# Swapping side chains on a nanobody against an ArnR1-like protein

The surface this nanobody covers combines β-strands, neighbouring helices and short loops. The strands offer backbone hydrogen-bonding groups among hydrophobic and acidic side chains, while the helices add positive charge. It belongs to an ArnR1-like winged helix-turn-helix domain-containing protein from a Nitrososphaeraceae archaeon.

Target sequence: MPQRDRHDIIKDILEIVFDAKPLHRNQMNQTRVGYEANLTHPQTVRYLRLLVDLQLLILTDFKPFAYYEITRKGRRCLQLFGELEDDLRPS

Starting nanobody: QVQLVESGGGLVQAGDSLRLSCAASGRTDDAYIMGWFRQALGKEREFVAVIMYFGDNTYYTDSVKGRFTISRDNAKNTVYLQMNSLKPEDTAVYYCARPKNETYVILSKPSDYDYWGQGTQVTVSS

Predicted starting complex, target first:
């Protein structure tokens, strides 16, 4: 299937925000997340709102910029995705 | 219940260093955002620095950048503020604080923080 399901998109966003710490720390704004997650603008708005409402992300505001940060709950969610993938891996 | 206790304040001379500690007790495993604020006599409480749980994300007010460093030791449930090159204008009561888990936090805004310590006095003589 060429299209990711909802859980794949959530996992990708959580990974992008969790790994975002190089020279441009604190620059996971809406536009950058959408670009890196390969989402349309409407999808980006919809998924980021969902993840904040679920408390997997938090939107932090420090003038003049606002950025997304992964929460402890969001990191736990990302770990659970990884455990599920491992459990489904043929051995 | 979250309790925050600051320590490490004192009287020092300009140019000296101090390290403040903020020890958290109670249910602290959810302490995601931890900030330092200060209040000089006759002034409103102002933002100094904040650190996110995942270590690398720190923010500072402009007047302390390059002089103050916030850090945390999650194993000890403790946040530190290393204050170097202290100036008389740094004289204040220093408070640590955390928000009560919001979906949106203005990191520099005191009213977005719900849990506060009792404060520790820092006095820098000229």
């Amino acid at each position: 299937m060429p299209q990711r399901d909802r859980h794949d998109i959530i996992k990708d966003i959580l990974e992008i925000v969790f790994d975002a710490k190089p020279l441009h720390r604190n620059q996971m704004n809406q536009t950058r997340v959408g670009y890196e997650a390969n989402l349309t603008h409407p999808q980006t708005v919809r998924y980021l709102r969902l993840l904040v409402d679920l408390q997997l992300l938090i939107l932090t505001d420090f003038k003049p910029f606002a950025y997304y940060e992964i929460t402890r709950k969001g990191r736990r969610c990302l770990q659970l995705f990884g455990e599920l993938e491992d459990d489904l891996r043929p051995s | 219940q979250v309790q925050l206790v600051e320590s490490g304040g004192g009287l020092v001379q300009a140019g000296d260093s101090l390290r403040l500690s903020c020890a958290a007790s109670g249910r602290t495993d959810d302490a995601y955002i931890m900030g330092w604020f200060r209040q000089a006599l006759g002034k409103e409480r102002e933002f100094v620095a904040v650190i996110m749980y995942f270590g690398d994300n720190t923010y500072y007010t402009d007047s302390v950048k390059g002089r103050f460093t916030i850090s945390r030791d999650n194993a000890k449930n403790t946040v530190y503020l290393q204050m170097n090159s202290l100036k008389p204008e740094d004289t204040a009561v220093y408070y640590c604080a955390r928000p009560k888990n919001e979906t949106y936090v203005i990191l520099s805004k005191p009213s977005d923080y719900d849990y506060w310590g009792q404060g520790t006095q820092v006095t820098v003589s000229s």

Every structure and change in binding here is computed rather than measured. Residues are numbered sequentially along each chain, without an antibody numbering scheme. Each step makes swaps in the parent sequence, the best binder so far, whose binding loops are CDR1, CDR2 and CDR3.

## 1. Y32S+F54L+D56Y+E102G

How does Y32S+F54L+D56Y+E102G affect affinity?

Prediction: Computed affinity increases, and all four swaps enter the parent sequence.

In CDR1, Y32 packs against target I70, T71 and R72 and hydrogen-bonds to the I70 backbone; serine only grazes I70. In CDR2, position 54 shifts from target R75 to F18, a natural partner for leucine, and position 56 trades a backbone hydrogen bond to target R25 for packing on P22. CDR3 position 102 stays peripheral, and binder Y59 loses its hydrogen bond to target E69. This step cannot credit any single swap.

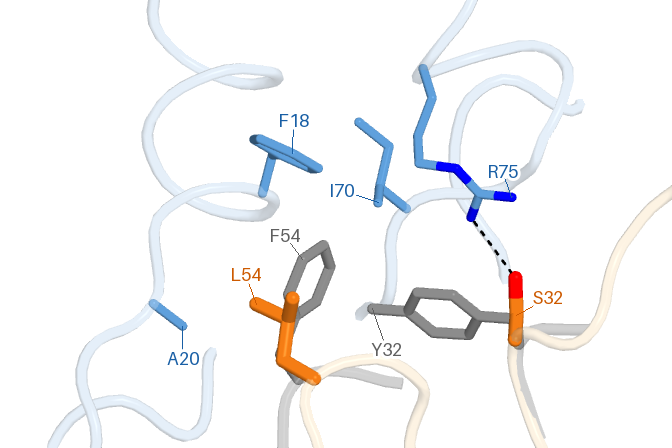
Y32S and F54L near target F18, I70 and R75, with overlaid old side chains gray, new ones orange and target residues blue. Here and below, any dashes link polar atoms that lie close in one sampled model; a bond that most other predictions lack is treated as absent in the text.

## 2. D30N

Is D30N worth pursuing?

Prediction: Not in this parent sequence, where it is expected to bind far worse.

D30 in CDR1 only brushes target R72. Asparagine removes its negative charge, and the variant cannot be placed reliably on the target. So light a contact does not explain so large a loss.

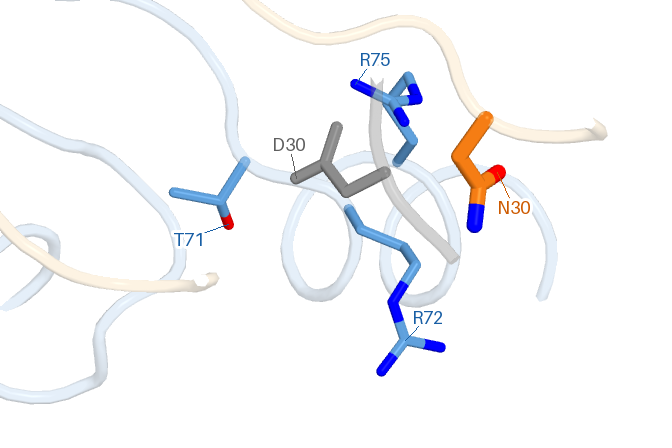
D30N overlaid on the parent's pose, near target T71, R72 and R75.

## 3. Y53F

Does Y53F disrupt association with the target?

Prediction: No, modelled association improves, and F53 is kept.

Y53 in CDR2 skims target R75, while phenylalanine has no consistent partner. Dropping the hydroxyl may make the ring easier to shield from water, but no new contact accounts for the gain.

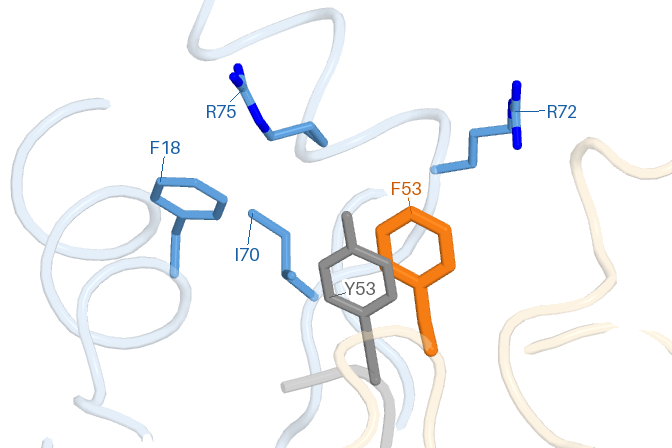
Y53F with target F18, I70, R72 and R75.

## 4. Y104W

What's the likely effect of Y104W?

Prediction: Likely a large loss in binding.

Y104 in CDR3 lies against target L59 and D61 and hydrogen-bonds to D61. With tryptophan, no dependable complex emerges. The bulkier ring lacks a hydroxyl and probably cannot reproduce that geometry.

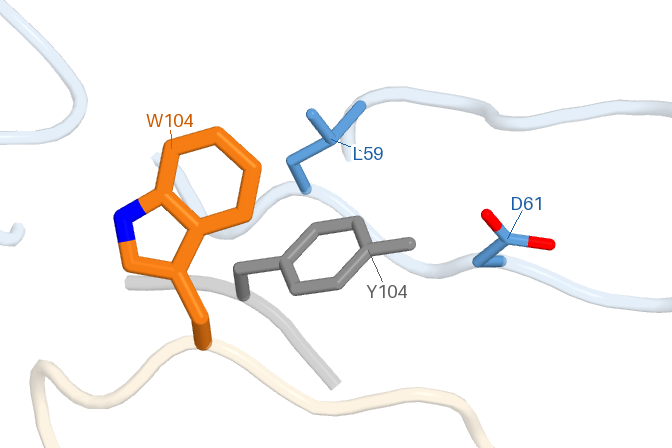
Y104W overlaid on the parent's pose, beside target L59 and D61.

## 5. G102E

Imagine the parent sequence with only G102E changed. How would affinity compare?

Prediction: Lower affinity is expected.

Glycine lightly touches target Q55, L57 and I58. The restored glutamate packs on I58, perhaps an awkward neighbour for a charge, and binder Y56 leaves target P22. This reversal suggests that E102G contributes to the gain in step 1.

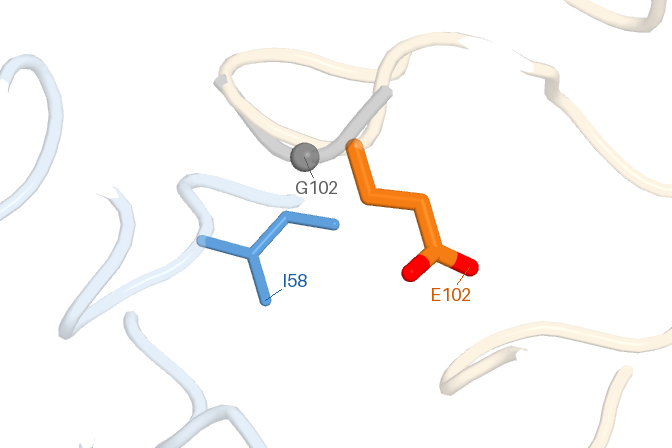
G102E beside target I58.

## 6. D112F

What happens to binding with D112F?

Prediction: Modelled binding improves, and F112 is carried forward.

Neither residue at this CDR3 position keeps contact with the target. Elsewhere, binder F53 gains packing on target R72 and binder L54 on target I70, although the binder's own R72 approaches the like-charged target R72. The benefit is probably indirect.

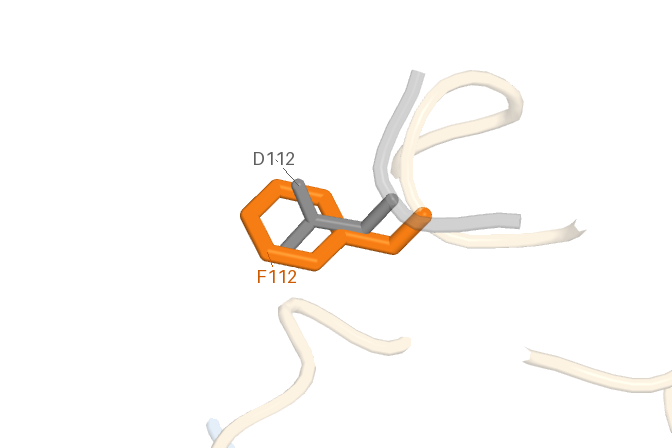
D112F, with no target residue close enough to draw.

## 7. L107K

What does L107K do to affinity?

Prediction: Computed affinity falls sharply.

L107 in CDR3 rests on target T60, D61 and F62 and pairs its backbone with D61. The lysine variant finds no convincing placement. Even with an acidic residue nearby, a charge seems a poor substitute for leucine's hydrophobic packing.

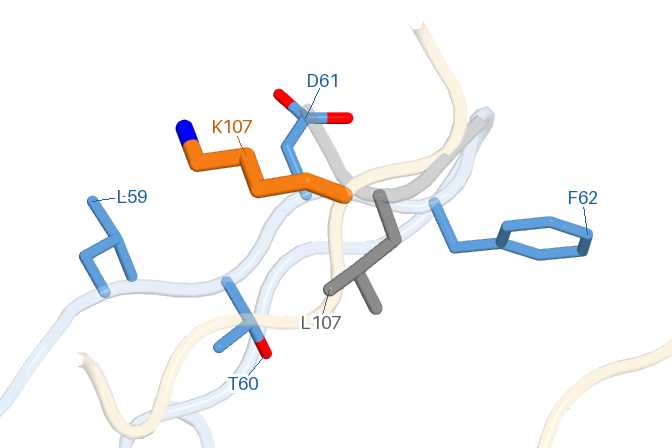
L107K overlaid on the parent's pose, along target L59, T60, D61 and F62.

## 8. N57Q

Is N57Q worth pursuing for binding?

Prediction: No, it is expected to bind worse.

N57 in CDR2 hydrogen-bonds to target E69 and the target N26 backbone. Glutamine merely grazes target R25, Q27 and E69, and binder L54 loses target F18. The extra methylene probably carries the amide out of bonding position, and a new salt bridge from binder D30 to target R75 does not compensate.

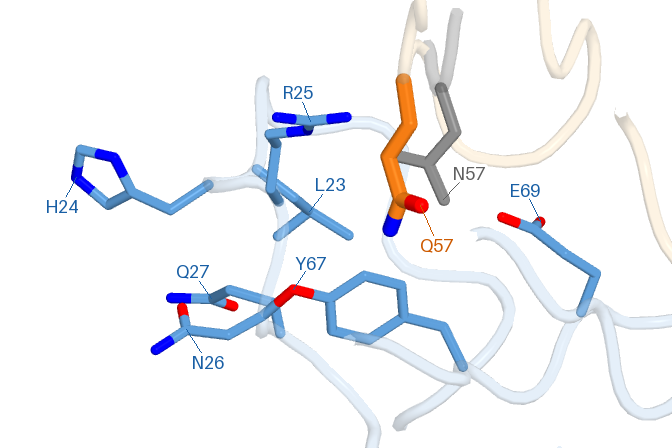
N57Q among target R25, N26, Q27 and E69.

## 9. L107N

Does L107N disrupt association?

Prediction: Yes, modelled association is severely disrupted.

Leucine covers target T60, D61 and F62, whereas asparagine leaves the binding arrangement uncertain. With charged and neutral polar replacements both faring badly, the likely requirement is a hydrophobic side chain.

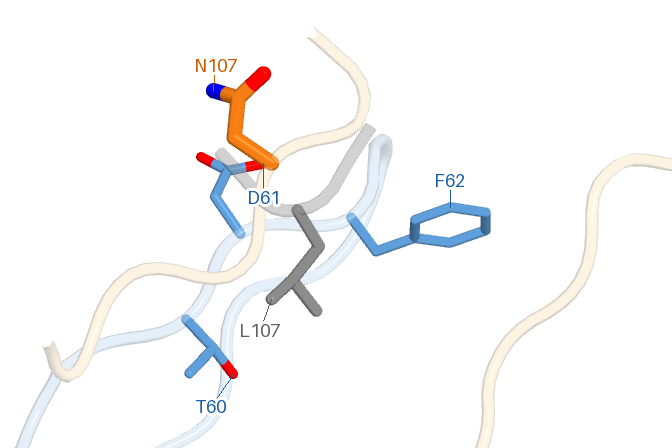
L107N overlaid on the parent's pose, beside target T60, D61 and F62.

## 10. Y56N

What is Y56N likely to do?

Prediction: It likely weakens binding.

Both side chains only brush target N26. Nearby, binder F53 loses its packing on target R72 and R75, while binder L54 picks up R75. The cost may come from rearranging CDR2.

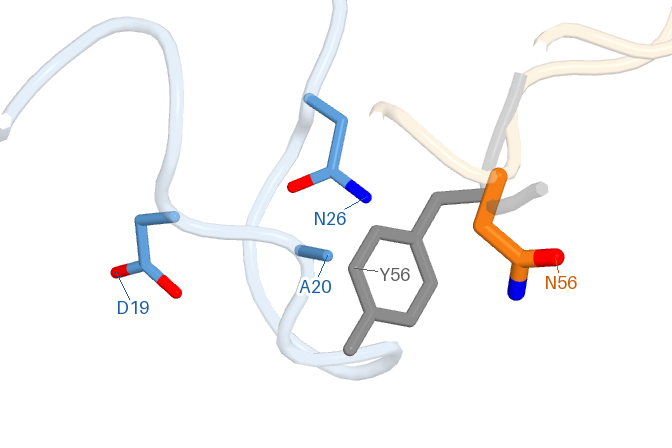
Y56N near target D19, A20 and N26.

## 11. G102M

Suppose the only change is G102M. How does affinity compare?

Prediction: It is expected to be lower than the parent's.

Glycine skims target Q55 and I58. Methionine packs on I58, but binder V105 loses packing on target I58 and T60, and binder L107 on target D61. Since glutamate also loses ground, bulk or reduced backbone freedom is a likelier cause than charge alone.

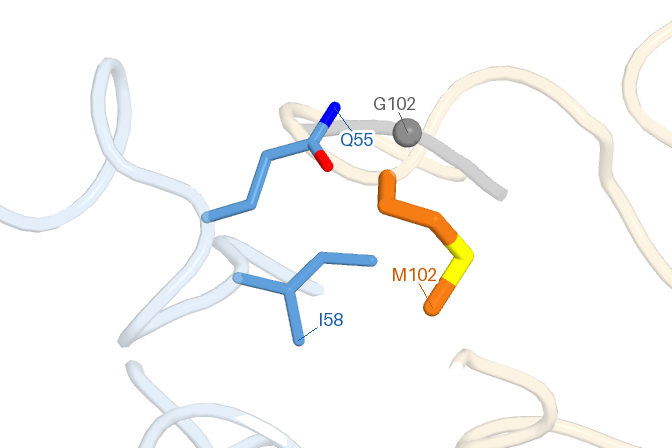
G102M beside target Q55 and I58.

## 12. Y104D

What happens if we go with Y104D?

Prediction: Modelled binding gets much weaker.

Aspartate has no ring to lay against target L59 and no hydroxyl to offer target D61, which it might also repel. The variant has no trustworthy bound structure, so this remains an inference.

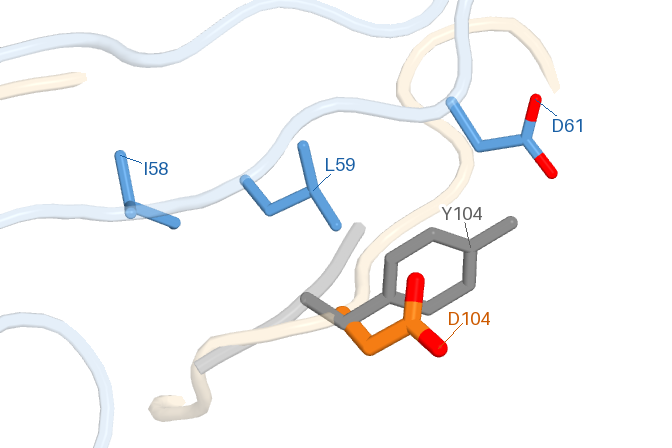
Y104D with target I58, L59 and D61.

## 13. D30P+A31G+Y59P+T103V

How does D30P+A31G+Y59P+T103V change affinity?

Prediction: Computed affinity decreases.

In CDR1, position 30 loses its faint touch on target R72, and position 31 still has no steady partner. Binder P59 retains tyrosine's contact with target F62. In CDR3, V103 keeps threonine's packing on target V52 and backbone bond to target L59. Proline and glycine may alter backbone shape, but the loss cannot be assigned to one swap.

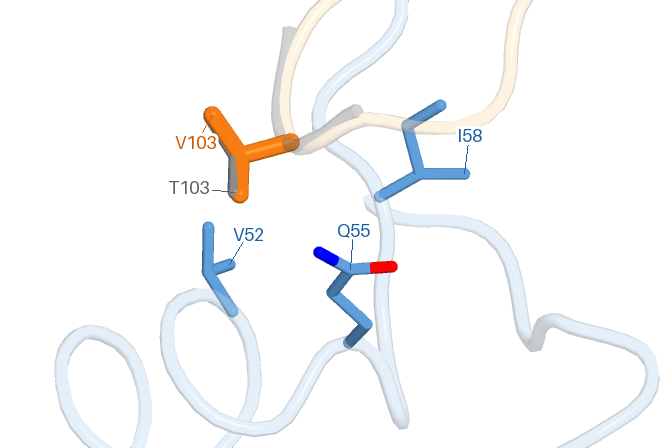
T103V near target V52, Q55 and I58.

## 14. L54F

Is the L54F variant worth pursuing?

Prediction: Not for binding, which is expected to stay about the same.

Leucine contacts target F18 and I70. Phenylalanine lies against target R72 instead, while binder F53 loses that partner. The two arrangements appear comparable, and L54 stays.

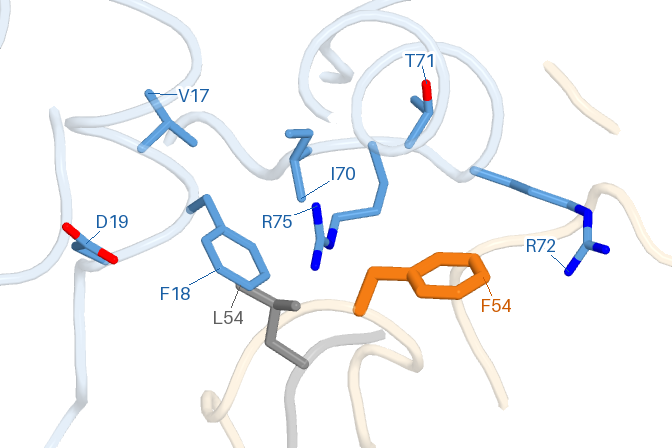
L54F among target F18, I70, R72 and R75.

## 15. Y104T

Does Y104T interfere with association?

Prediction: Yes, modelled association suffers greatly.

No reliable complex is found. Threonine has a hydroxyl, but it is probably too short to cover target L59 and bond to target D61 as tyrosine does.

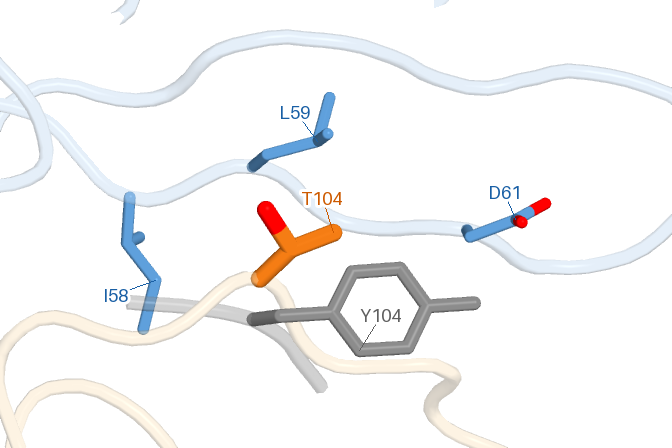
Y104T with target I58, L59 and D61.

## 16. F53W+Y59R+Y104Q+S108G

What's the likely result of F53W+Y59R+Y104Q+S108G?

Prediction: Likely a steep loss in binding.

In the parent sequence, F53 meets target R72 and R75, Y59 and S108 meet target F62, and Y104 engages target L59 and D61. The variant's placement is unresolved. Losing Y104 could be enough, judging by earlier steps, but the other swaps are not tested separately.

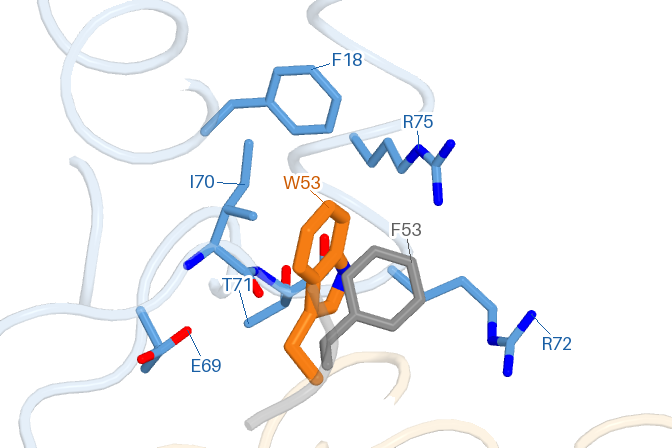
F53W near target I70, T71, R72 and R75.

## 17. D30N

Imagine the current parent sequence with only D30N added. How would affinity compare?

Prediction: Higher affinity is expected, and N30 is kept.

Where aspartate grazes target R72, asparagine hydrogen-bonds to target T71 and the backbones of target Q55 and K73. It also packs on T71 and pairs its backbone with target R72. An amide can donate hydrogen bonds that a carboxylate cannot.

The same swap fares badly in step 2. Only Y53F and D112F separate the two parents, so one or both presumably make this arrangement accessible.

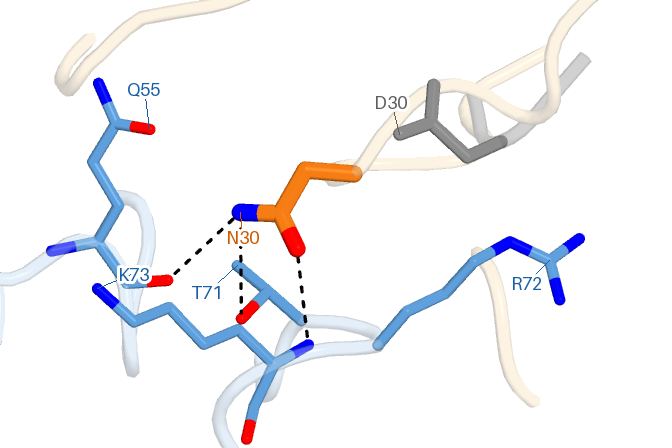
D30N with the old binder overlaid on the new pose, among target Q55, T71, R72 and K73.

## 18. Y56L

What happens to binding with Y56L?

Prediction: Modelled binding gets weaker.

Neither residue holds a lasting target contact, though binder F53 loses its packing on target I70. As with Y56N, the effect reaches F53, suggesting that tyrosine helps organise CDR2.

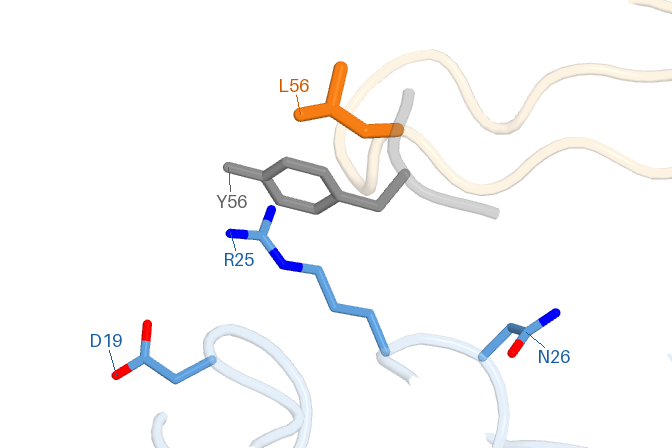
Y56L near target D19, R25 and N26.

## 19. T103L

How does T103L affect affinity?

Prediction: Computed affinity drops steeply.

T103 sits against target V52 and bonds backbone to backbone with target L59. Leucine yields no credible placement. Valine preserves both contacts in step 13, so leucine's greater size is a likelier problem than the missing hydroxyl.

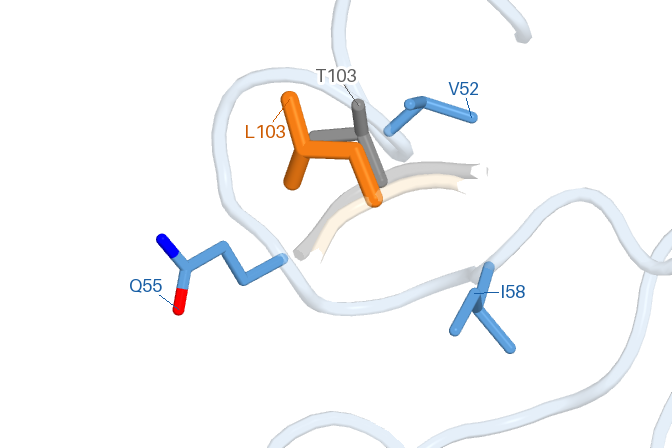
T103L beside target V52, Q55 and I58.

## The resulting design

The best design comes from step 17 and carries D30N+Y32S+Y53F+F54L+D56Y+E102G+D112F. It is predicted to bind far better than the start, with a confidently modelled interface.

Final sequence: QVQLVESGGGLVQAGDSLRLSCAASGRTDNASIMGWFRQALGKEREFVAVIMFLGYNTYYTDSVKGRFTISRDNAKNTVYLQMNSLKPEDTAVYYCARPKNGTYVILSKPSFYDYWGQGTQVTVSS

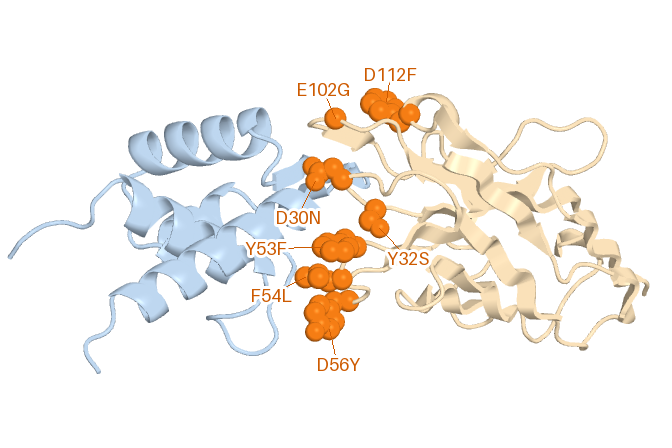
The whole final complex, with the target pale blue, the binder pale orange and side chains that differ from the start as orange spheres.

## What this target wants

The predictions favor a CDR3 that pairs with the target's strand at L59 and D61 through the backbones of binder T103, V105 and L107. Along that stretch they prefer a compact side chain at 103, tyrosine's ring and hydroxyl at 104, and hydrophobic leucine at 107, with glycine just ahead at 102. Binder F47, Y59 and S108 join L107 around target F62.

Elsewhere, they favor short amides at binder 57, linking target N26 and E69, and at binder 30, beside target T71, though N30 helps only in the parent carrying F53 and F112. Binder F53 ends up against target I70, T71, R72 and R75, while position 54 accepts leucine or phenylalanine. Binder Y56 and F112 appear to help indirectly.

The swaps to avoid, by these predictions, are those that replace Y104, make position 107 polar, add bulk at 102 or 103, or lengthen N57.